A leucine on a strand of the target, a DUF4926 domain-containing protein from an Acidobacteriota bacterium, lies where three loops of the starting antibody Fv meet. A tyrosine and a proline sit nearby, and a more polar stretch presents glutamine, arginine and histidine.

Target sequence: MEIPSKVSIFNKTLEMKGKPGMLIAVNDTGGYYEVVMEVQQRNHTVLFPIGETVVIFNEAVPTIAADFEVER

Starting Fv: VH: QVQLVQSGAEVKKPGASVKVSCKASGYTFNYYLIHWVRQAPGQGLEWMGTIIPYFGATNYAQKFQGRVSMTRDTSTSTVYMELSSLRYEDTAVYYCARGDPILGPPLNGNPPLGEIYWGQGTLVTVSS VL: QSVLTQPASVSGSPGQSITISCTGTSSDVESYRHVSWYQQHPGKAPKLMIYEDDERASGVSSRFSGSKSGNTASLTISGLQAEDEADYYCFSSLRGLRYVFGGGTKLTVL

A model of the two together, with the target as the first chain:
Amino acid sequence: MEIPSKVSIFNKTLEMKGKPGMLIAVNDTGGYYEVVMEVQQRNHTVLFPIGETVVIFNEAVPTIAADFEVER
Amino acid sequence: QVQLVQSGAEVKKPGASVKVSCKASGYTFNYYLIHWVRQAPGQGLEWMGTIIPYFGATNYAQKFQGRVSMTRDTSTSTVYMELSSLRYEDTAVYYCARGDPILGPPLNGNPPLGEIYWGQGTLVTVSS
Amino acid sequence: QSVLTQPASVSGSPGQSITISCTGTSSDVESYRHVSWYQQHPGKAPKLMIYEDDERASGVSSRFSGSKSGNTASLTISGLQAEDEADYYCFSSLRGLRYVFGGGTKLTVL
Repeated sequence: MEIPSKVSIFNKTLEMKGKPGMLIAVNDTGGYYEVVMEVQQRNHTVLFPIGETVVIFNEAVPTIAADFEVER
Repeated sequence: QVQLVQSGAEVKKPGASVKVSCKASGYTFNYYLIHWVRQAPGQGLEWMGTIIPYFGATNYAQKFQGRVSMTRDTSTSTVYMELSSLRYEDTAVYYCARGDPILGPPLNGNPPLGEIYWGQGTLVTVSS
Repeated sequence: QSVLTQPASVSGSPGQSITISCTGTSSDVESYRHVSWYQQHPGKAPKLMIYEDDERASGVSSRFSGSKSGNTASLTISGLQAEDEADYYCFSSLRGLRYVFGGGTKLTVL
């Protein structure tokens, strides 16, 4: 699993139907994905329960881009 | 509105442990981060760790790894911080602080990110 | 072990502008980091001034502004007033839900 990666998030309970984000961490012990998503036109870190969330990897983020701040 | 009410001041001897409680009200407890922050007399603010109530997961500052334990009770909307093997330099005011919404309905709007609501602080004094 | 470096003290005269810097090392620069600024008067709990690098908290004077460029965040106070004399802390989120305060800056108004 490449991190960070551009992803699409599916989660029925949280009503995510392919919402785009950047996966920046996986905490297996804590049971969540850490994803940067746009919330009300701002980037925000959102946590998704691993067992209830489908993550589709769209592309790996280039190493140079991974060193830059995500928010605009 | 949002309130974080902490347990009262404590006096402890070196080598003992202390457990501080923080009862949250006025918001949906599980969806927001809770930080623990301390400030020794005349010193700056020091982040100790964060608990994520929804998951019960924790992240601790390296300095406190092995000595700090943060837990929560979702039925009472309460978090706890326990610091063991106390030293004189652990004398400080300990704050719980509600951090960002991290999942769920609070993200349906324009939540103010980076906004922290502080508890009243708990003085822990370590003396012989 | 992440460190945010602030100057220990800054000073200014009433009506002047001053800037407080908050610098991480290059290893602490992360593309998703957000910086907040807190004001603390003696004996009081910290008060949020700026969040998300440049957003003023509710009720905070427009004399306070924040910015971030590369590895450095800045708090600027224009039209300096006596009540601005306080300690100022930057606070940042880091990868993996970790957080750090800067060492704090004492602002003196002369």

Structures and shifts in binding are all computational predictions here, with nothing measured. Numbering is sequential along each chain; binder residues carry VH or VL, and all others belong to the target. The leucine is L47, its neighbours are Y32 and P49, and the polar stretch runs from Q40 to H44. Each candidate is made from and compared with the template, the best design so far.

VH F55->V replaces a CDR-H2 ring that rests against Y32, L47 and P49. The candidate is a far poorer predicted binder. The model cannot place it reliably, and valine may simply be too short to cover this patch.

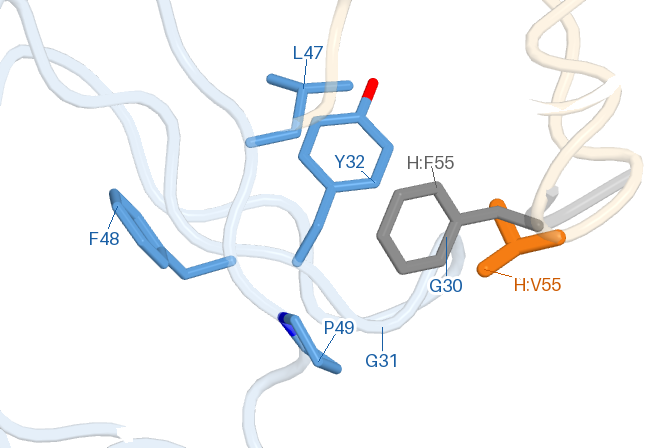
VH F55->V is overlaid on the template's pose near Y32, L47 and P49, with the old side chain gray, the new one orange and target residues blue. In every panel, a dashed line is a polar contact in that particular model; the text goes by what most predictions agree on, which may be fewer bonds.

VH L103->S + VH G109->R alters CDR-H3, where the leucine grazes V46 and L47 and the glycine backbone hydrogen-bonds to Q40. The predicted effect is negative. No dependable pose emerges, so the cost of losing a nonpolar side chain cannot be separated from that of adding a bulky cation.

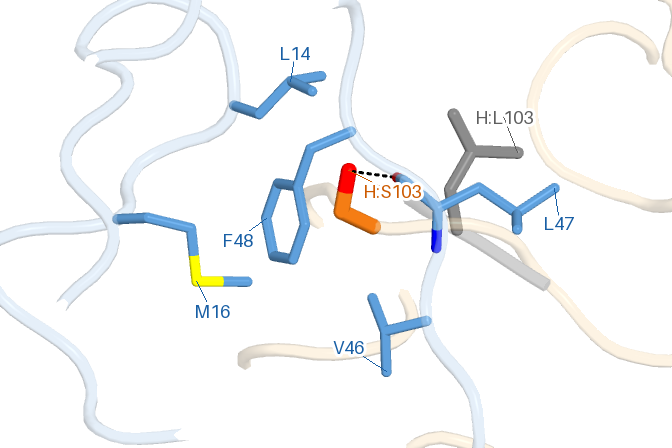
VH L103->S is shown with L14, V46 and L47.

VH F55->S puts a small polar residue in place of the ring covering Y32, L47 and P49. By the model, this candidate is less likely to bind. Its placement is uncertain, but lost nonpolar contact is a plausible cause. Serine costs less than valine, so hydrophobicity alone does not account for the results.

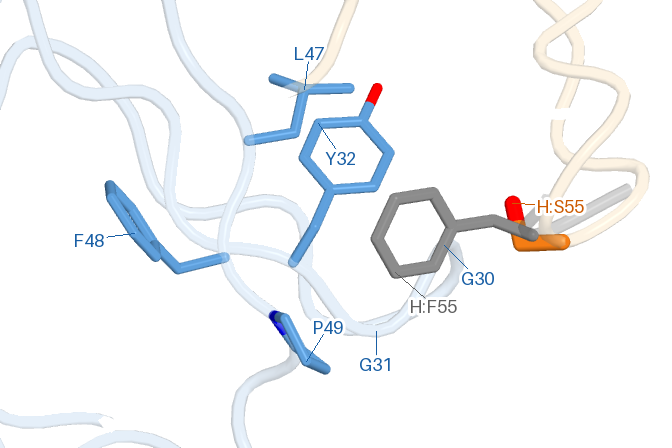
VH F55->S is overlaid on the template's pose beside Y32, L47 and P49.

VH L113->N changes a CDR-H3 leucine lying against H44. It is predicted to be tolerated, without benefit, and the template stays. The asparagine finds no lasting partner, and the Fv shifts: VH G109 and VH N110 let go of Q40, while VH L103 meets L14 and VL S31 hydrogen-bonds to N43. These gains and losses may cancel.

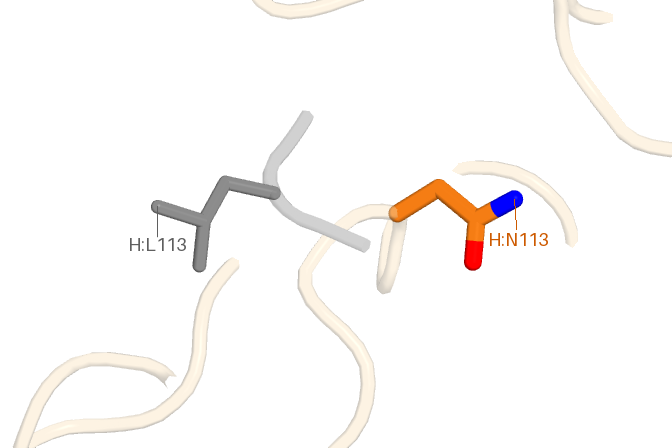
VH L113->N is shown with the template overlaid on the new pose and no target residue near enough to draw.

VH G109->E + VL G96->S replaces two glycines, the first bonded through its backbone to Q40 and the second, in CDR-L3, just brushing E34. The pair is predicted to be advantageous and becomes the template. The pose moves, the glutamate has no stable target contact, the serine still only brushes E34, and VL E55 stops leaning on R42. These contacts do not explain the gain, and neither change can be credited alone.

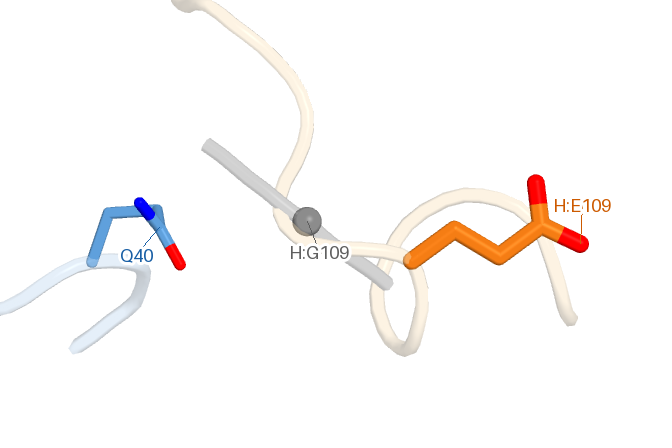
VH G109->E is shown with Q40.

VH Y54->F + VH I102->L changes a CDR-H2 tyrosine at the fringe of P49 and E52, and a CDR-H3 isoleucine that holds L47 by side-chain contact and a backbone-to-backbone hydrogen bond. The result is far inferior by the score. The phenylalanine settles on P49, the leucine keeps both links to L47, and VL E55 returns to R42 in a shifted pose. The missing hydroxyl or the different branching could be responsible; the contacts do not say.

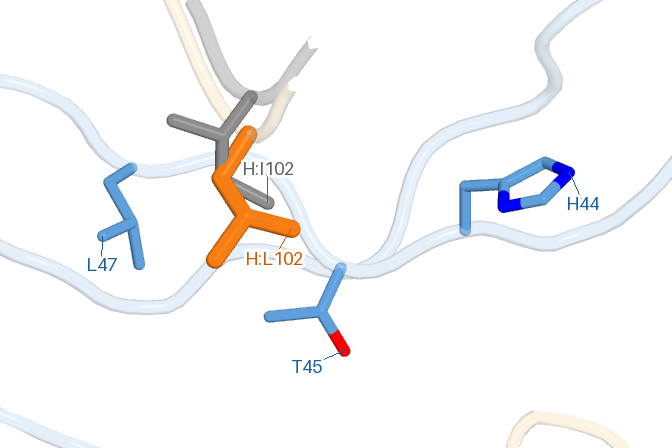
VH I102->L is shown with H44, T45 and L47.

VH I52->P replaces a CDR-H2 side chain that bridges Y32 and L47. This gives a poorer predicted binder. Proline reaches only L47, although the VH N110 backbone gains a hydrogen bond to Q40. The lost Y32 contact is a likely cause, and proline may also strain the backbone.

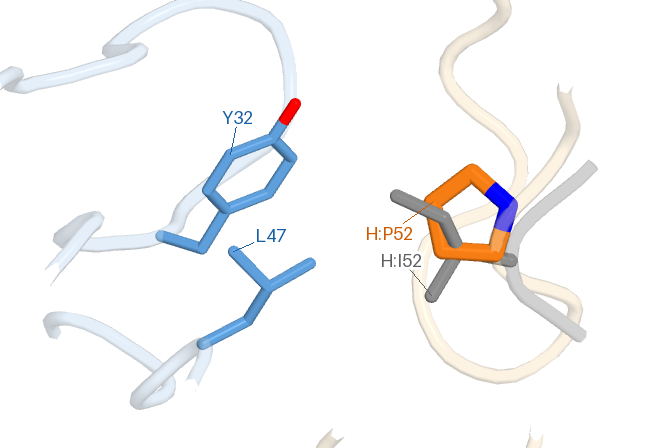
VH I52->P is shown with Y32 and L47.

VH I102->V trims one carbon from the isoleucine that lies on L47 and pairs with its backbone. The predicted effect is neutral, and the template keeps isoleucine. Valine preserves both interactions, suggesting that a smaller nonpolar residue with the same beta-branching is enough.

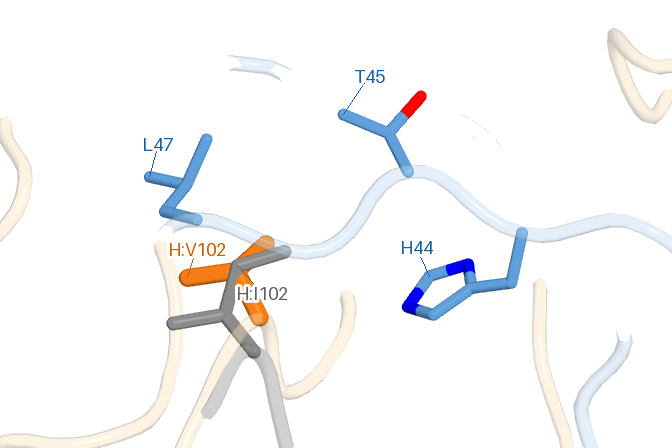
VH I102->V appears beside H44, T45 and L47.

VH I102->S makes the same partner of L47 small and polar. The change is predicted to be damaging. Serine retains the contact and the backbone bond, and VH N110 adds a backbone hydrogen bond to Q40. Presumably serine buries the target's leucine less well than isoleucine or valine does.

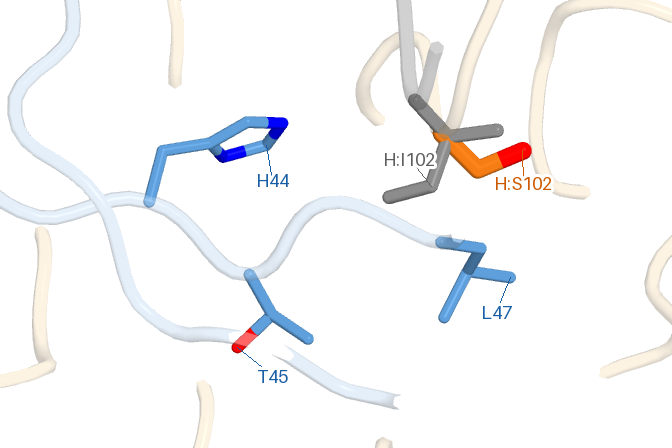
VH I102->S is drawn with H44, T45 and L47.

VH L103->W + VH N110->L enlarges the leucine that skims V46 and L47 and replaces the asparagine resting on Q40. The candidate is inferior by the score. Yet tryptophan reaches L14, the new leucine meets V39 and bonds to Q40 through its backbone, and VL H34 contacts H44. Added contacts need not improve a design, and these leave the decline unexplained.

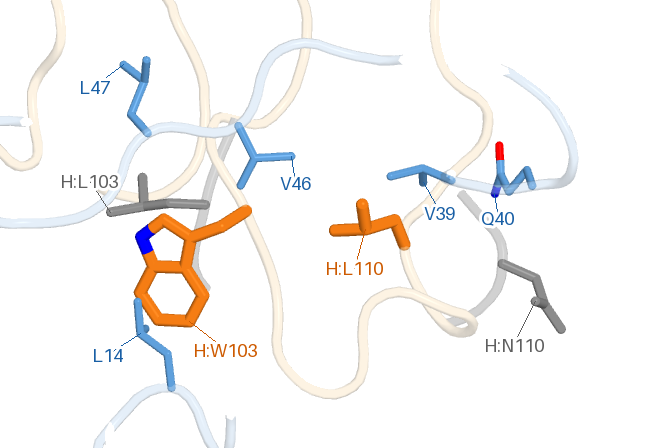
VH L103->W + VH N110->L is shown with L14, V39, Q40, V46 and L47.

VH F55->I exchanges the ring over Y32, L47 and P49 for a branched aliphatic group. By the model, binding becomes much less likely. There is no trustworthy pose to inspect. Taken with valine and serine, the result suggests that this patch favors a broad, flat aromatic side chain.

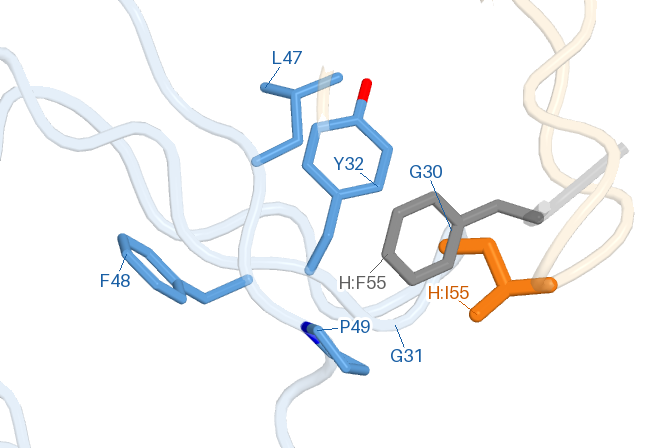
VH F55->I is shown near Y32, L47 and P49.

VL S96->D introduces an acid where serine lightly touches E34. The predicted effect is negative. The aspartate sits close to the target's glutamate, so repulsion between like charges is the probable reason. Even a position with little contact can be sensitive to charge.

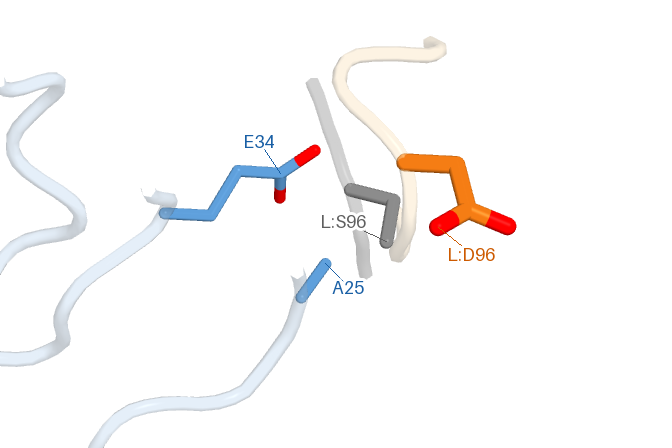
VL S96->D is shown with A25 and E34.

VH I52->V + VL L97->G shrinks two residues that press on L47, the first of which also meets Y32. The candidate is a much poorer predicted binder. Valine keeps only Y32, and glycine scarcely reaches N27 and Y32. As the Fv shifts, VH F55 leaves Y32 and L47, and VH I102 loses its backbone bond. New contacts from VH L33 to L47, VH Y54 to E52 and VH A57 to G30 apparently cannot make up for the disrupted cluster. Each change's share is unknown.

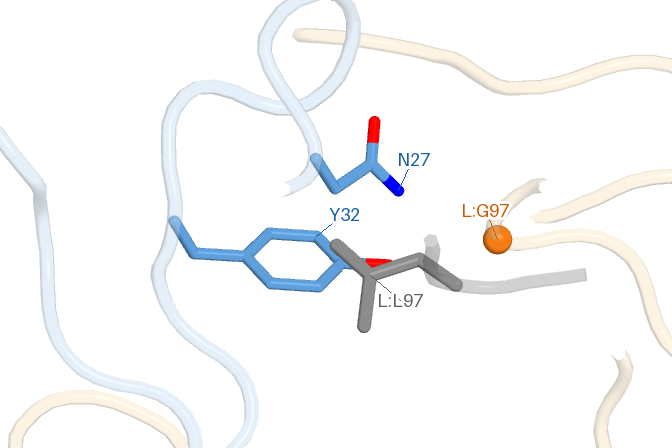
VL L97->G is shown near N27 and Y32, with the template overlaid on the new pose.

VH I102->E places a charge at the position that covers L47 and bonds to its backbone. It is predicted to be severely damaging. Both interactions persist, so the penalty probably comes from holding a carboxylate against a nonpolar surface, partly away from water.

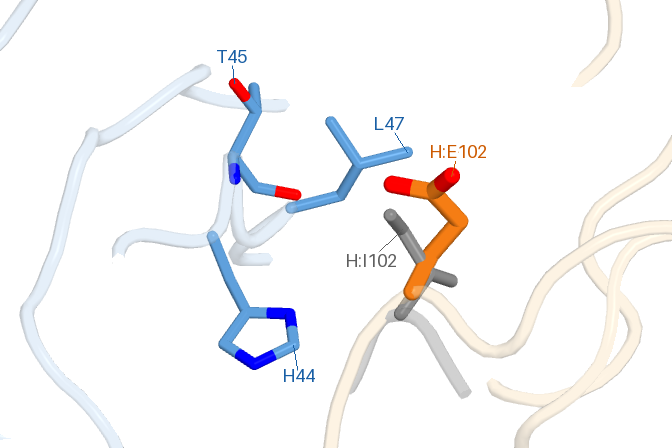
VH I102->E is shown alongside H44, T45 and L47.

VL H34->Y changes a CDR-L1 histidine that hydrogen-bonds to the backbone of N43. This candidate is a better predicted binder and becomes the template. Tyrosine keeps that bond and also lies against R42. Its larger ring probably supplies extra packing on the arginine while still satisfying the polar partner.

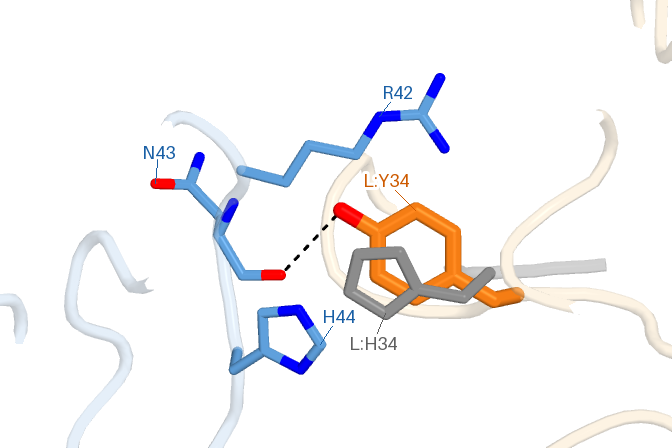
VL H34->Y is shown with R42, N43 and H44.

VH I52->P, now on the template carrying VL Y34, again replaces the isoleucine spanning Y32 and L47. The predicted effect is strongly negative. Proline touches only L47, and contacts disappear from VH F55 to G31, VH L103 to L47 and VH P111 to V39. VH N110 gains Q40 and VL Y34 nestles against N43, but these seem insufficient to offset a disturbance reaching both CDR-H2 and CDR-H3.

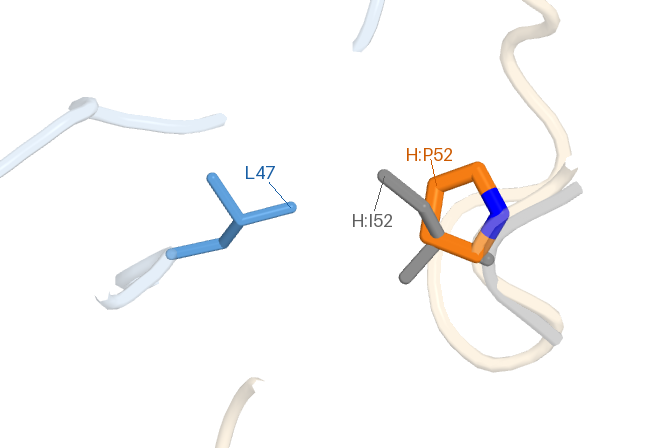
VH I52->P is shown near L47, with the template overlaid on the new pose.

The best design overall carries VH G109->E + VL G96->S + VL H34->Y. It is a far better predicted binder than the starting Fv, with moderate confidence in its modelled interface.

Final Fv: VH: QVQLVQSGAEVKKPGASVKVSCKASGYTFNYYLIHWVRQAPGQGLEWMGTIIPYFGATNYAQKFQGRVSMTRDTSTSTVYMELSSLRYEDTAVYYCARGDPILGPPLNENPPLGEIYWGQGTLVTVSS VL: QSVLTQPASVSGSPGQSITISCTGTSSDVESYRYVSWYQQHPGKAPKLMIYEDDERASGVSSRFSGSKSGNTASLTISGLQAEDEADYYCFSSLRSLRYVFGGGTKLTVL

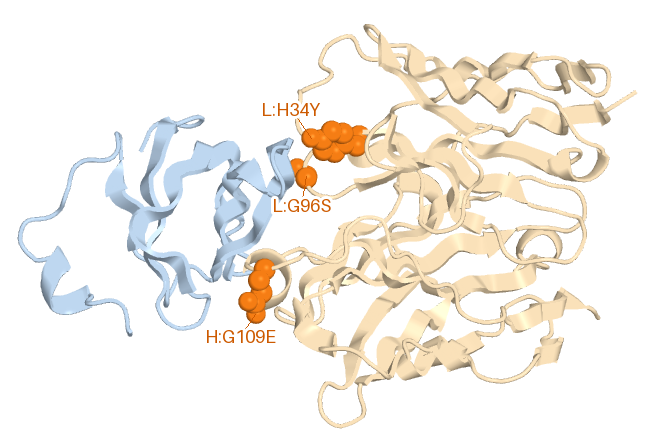
The whole final complex is shown with the target pale blue, the binder pale orange and the side chains that differ from the start as orange spheres.

For this target, the predictions favor a nonpolar cluster around L47 and Y32. That means an aromatic ring at VH 55, isoleucine at VH 52, and isoleucine or valine at VH 102, with its backbone paired to L47. VL L97 completes the cluster, though it is never changed alone. On the polar side, they favor tyrosine at VL 34, lying on R42 and bonded to the N43 backbone, while VL E52 and VL D54 form modelled salt bridges to R42. VH E109 and VL S96 are supported only as a pair, and VH 113 tolerates asparagine. The predictions argue against smaller nonaromatic residues at VH 55, proline at VH 52, polar or acidic residues at VH 102, and an acid at VL 96 beside E34.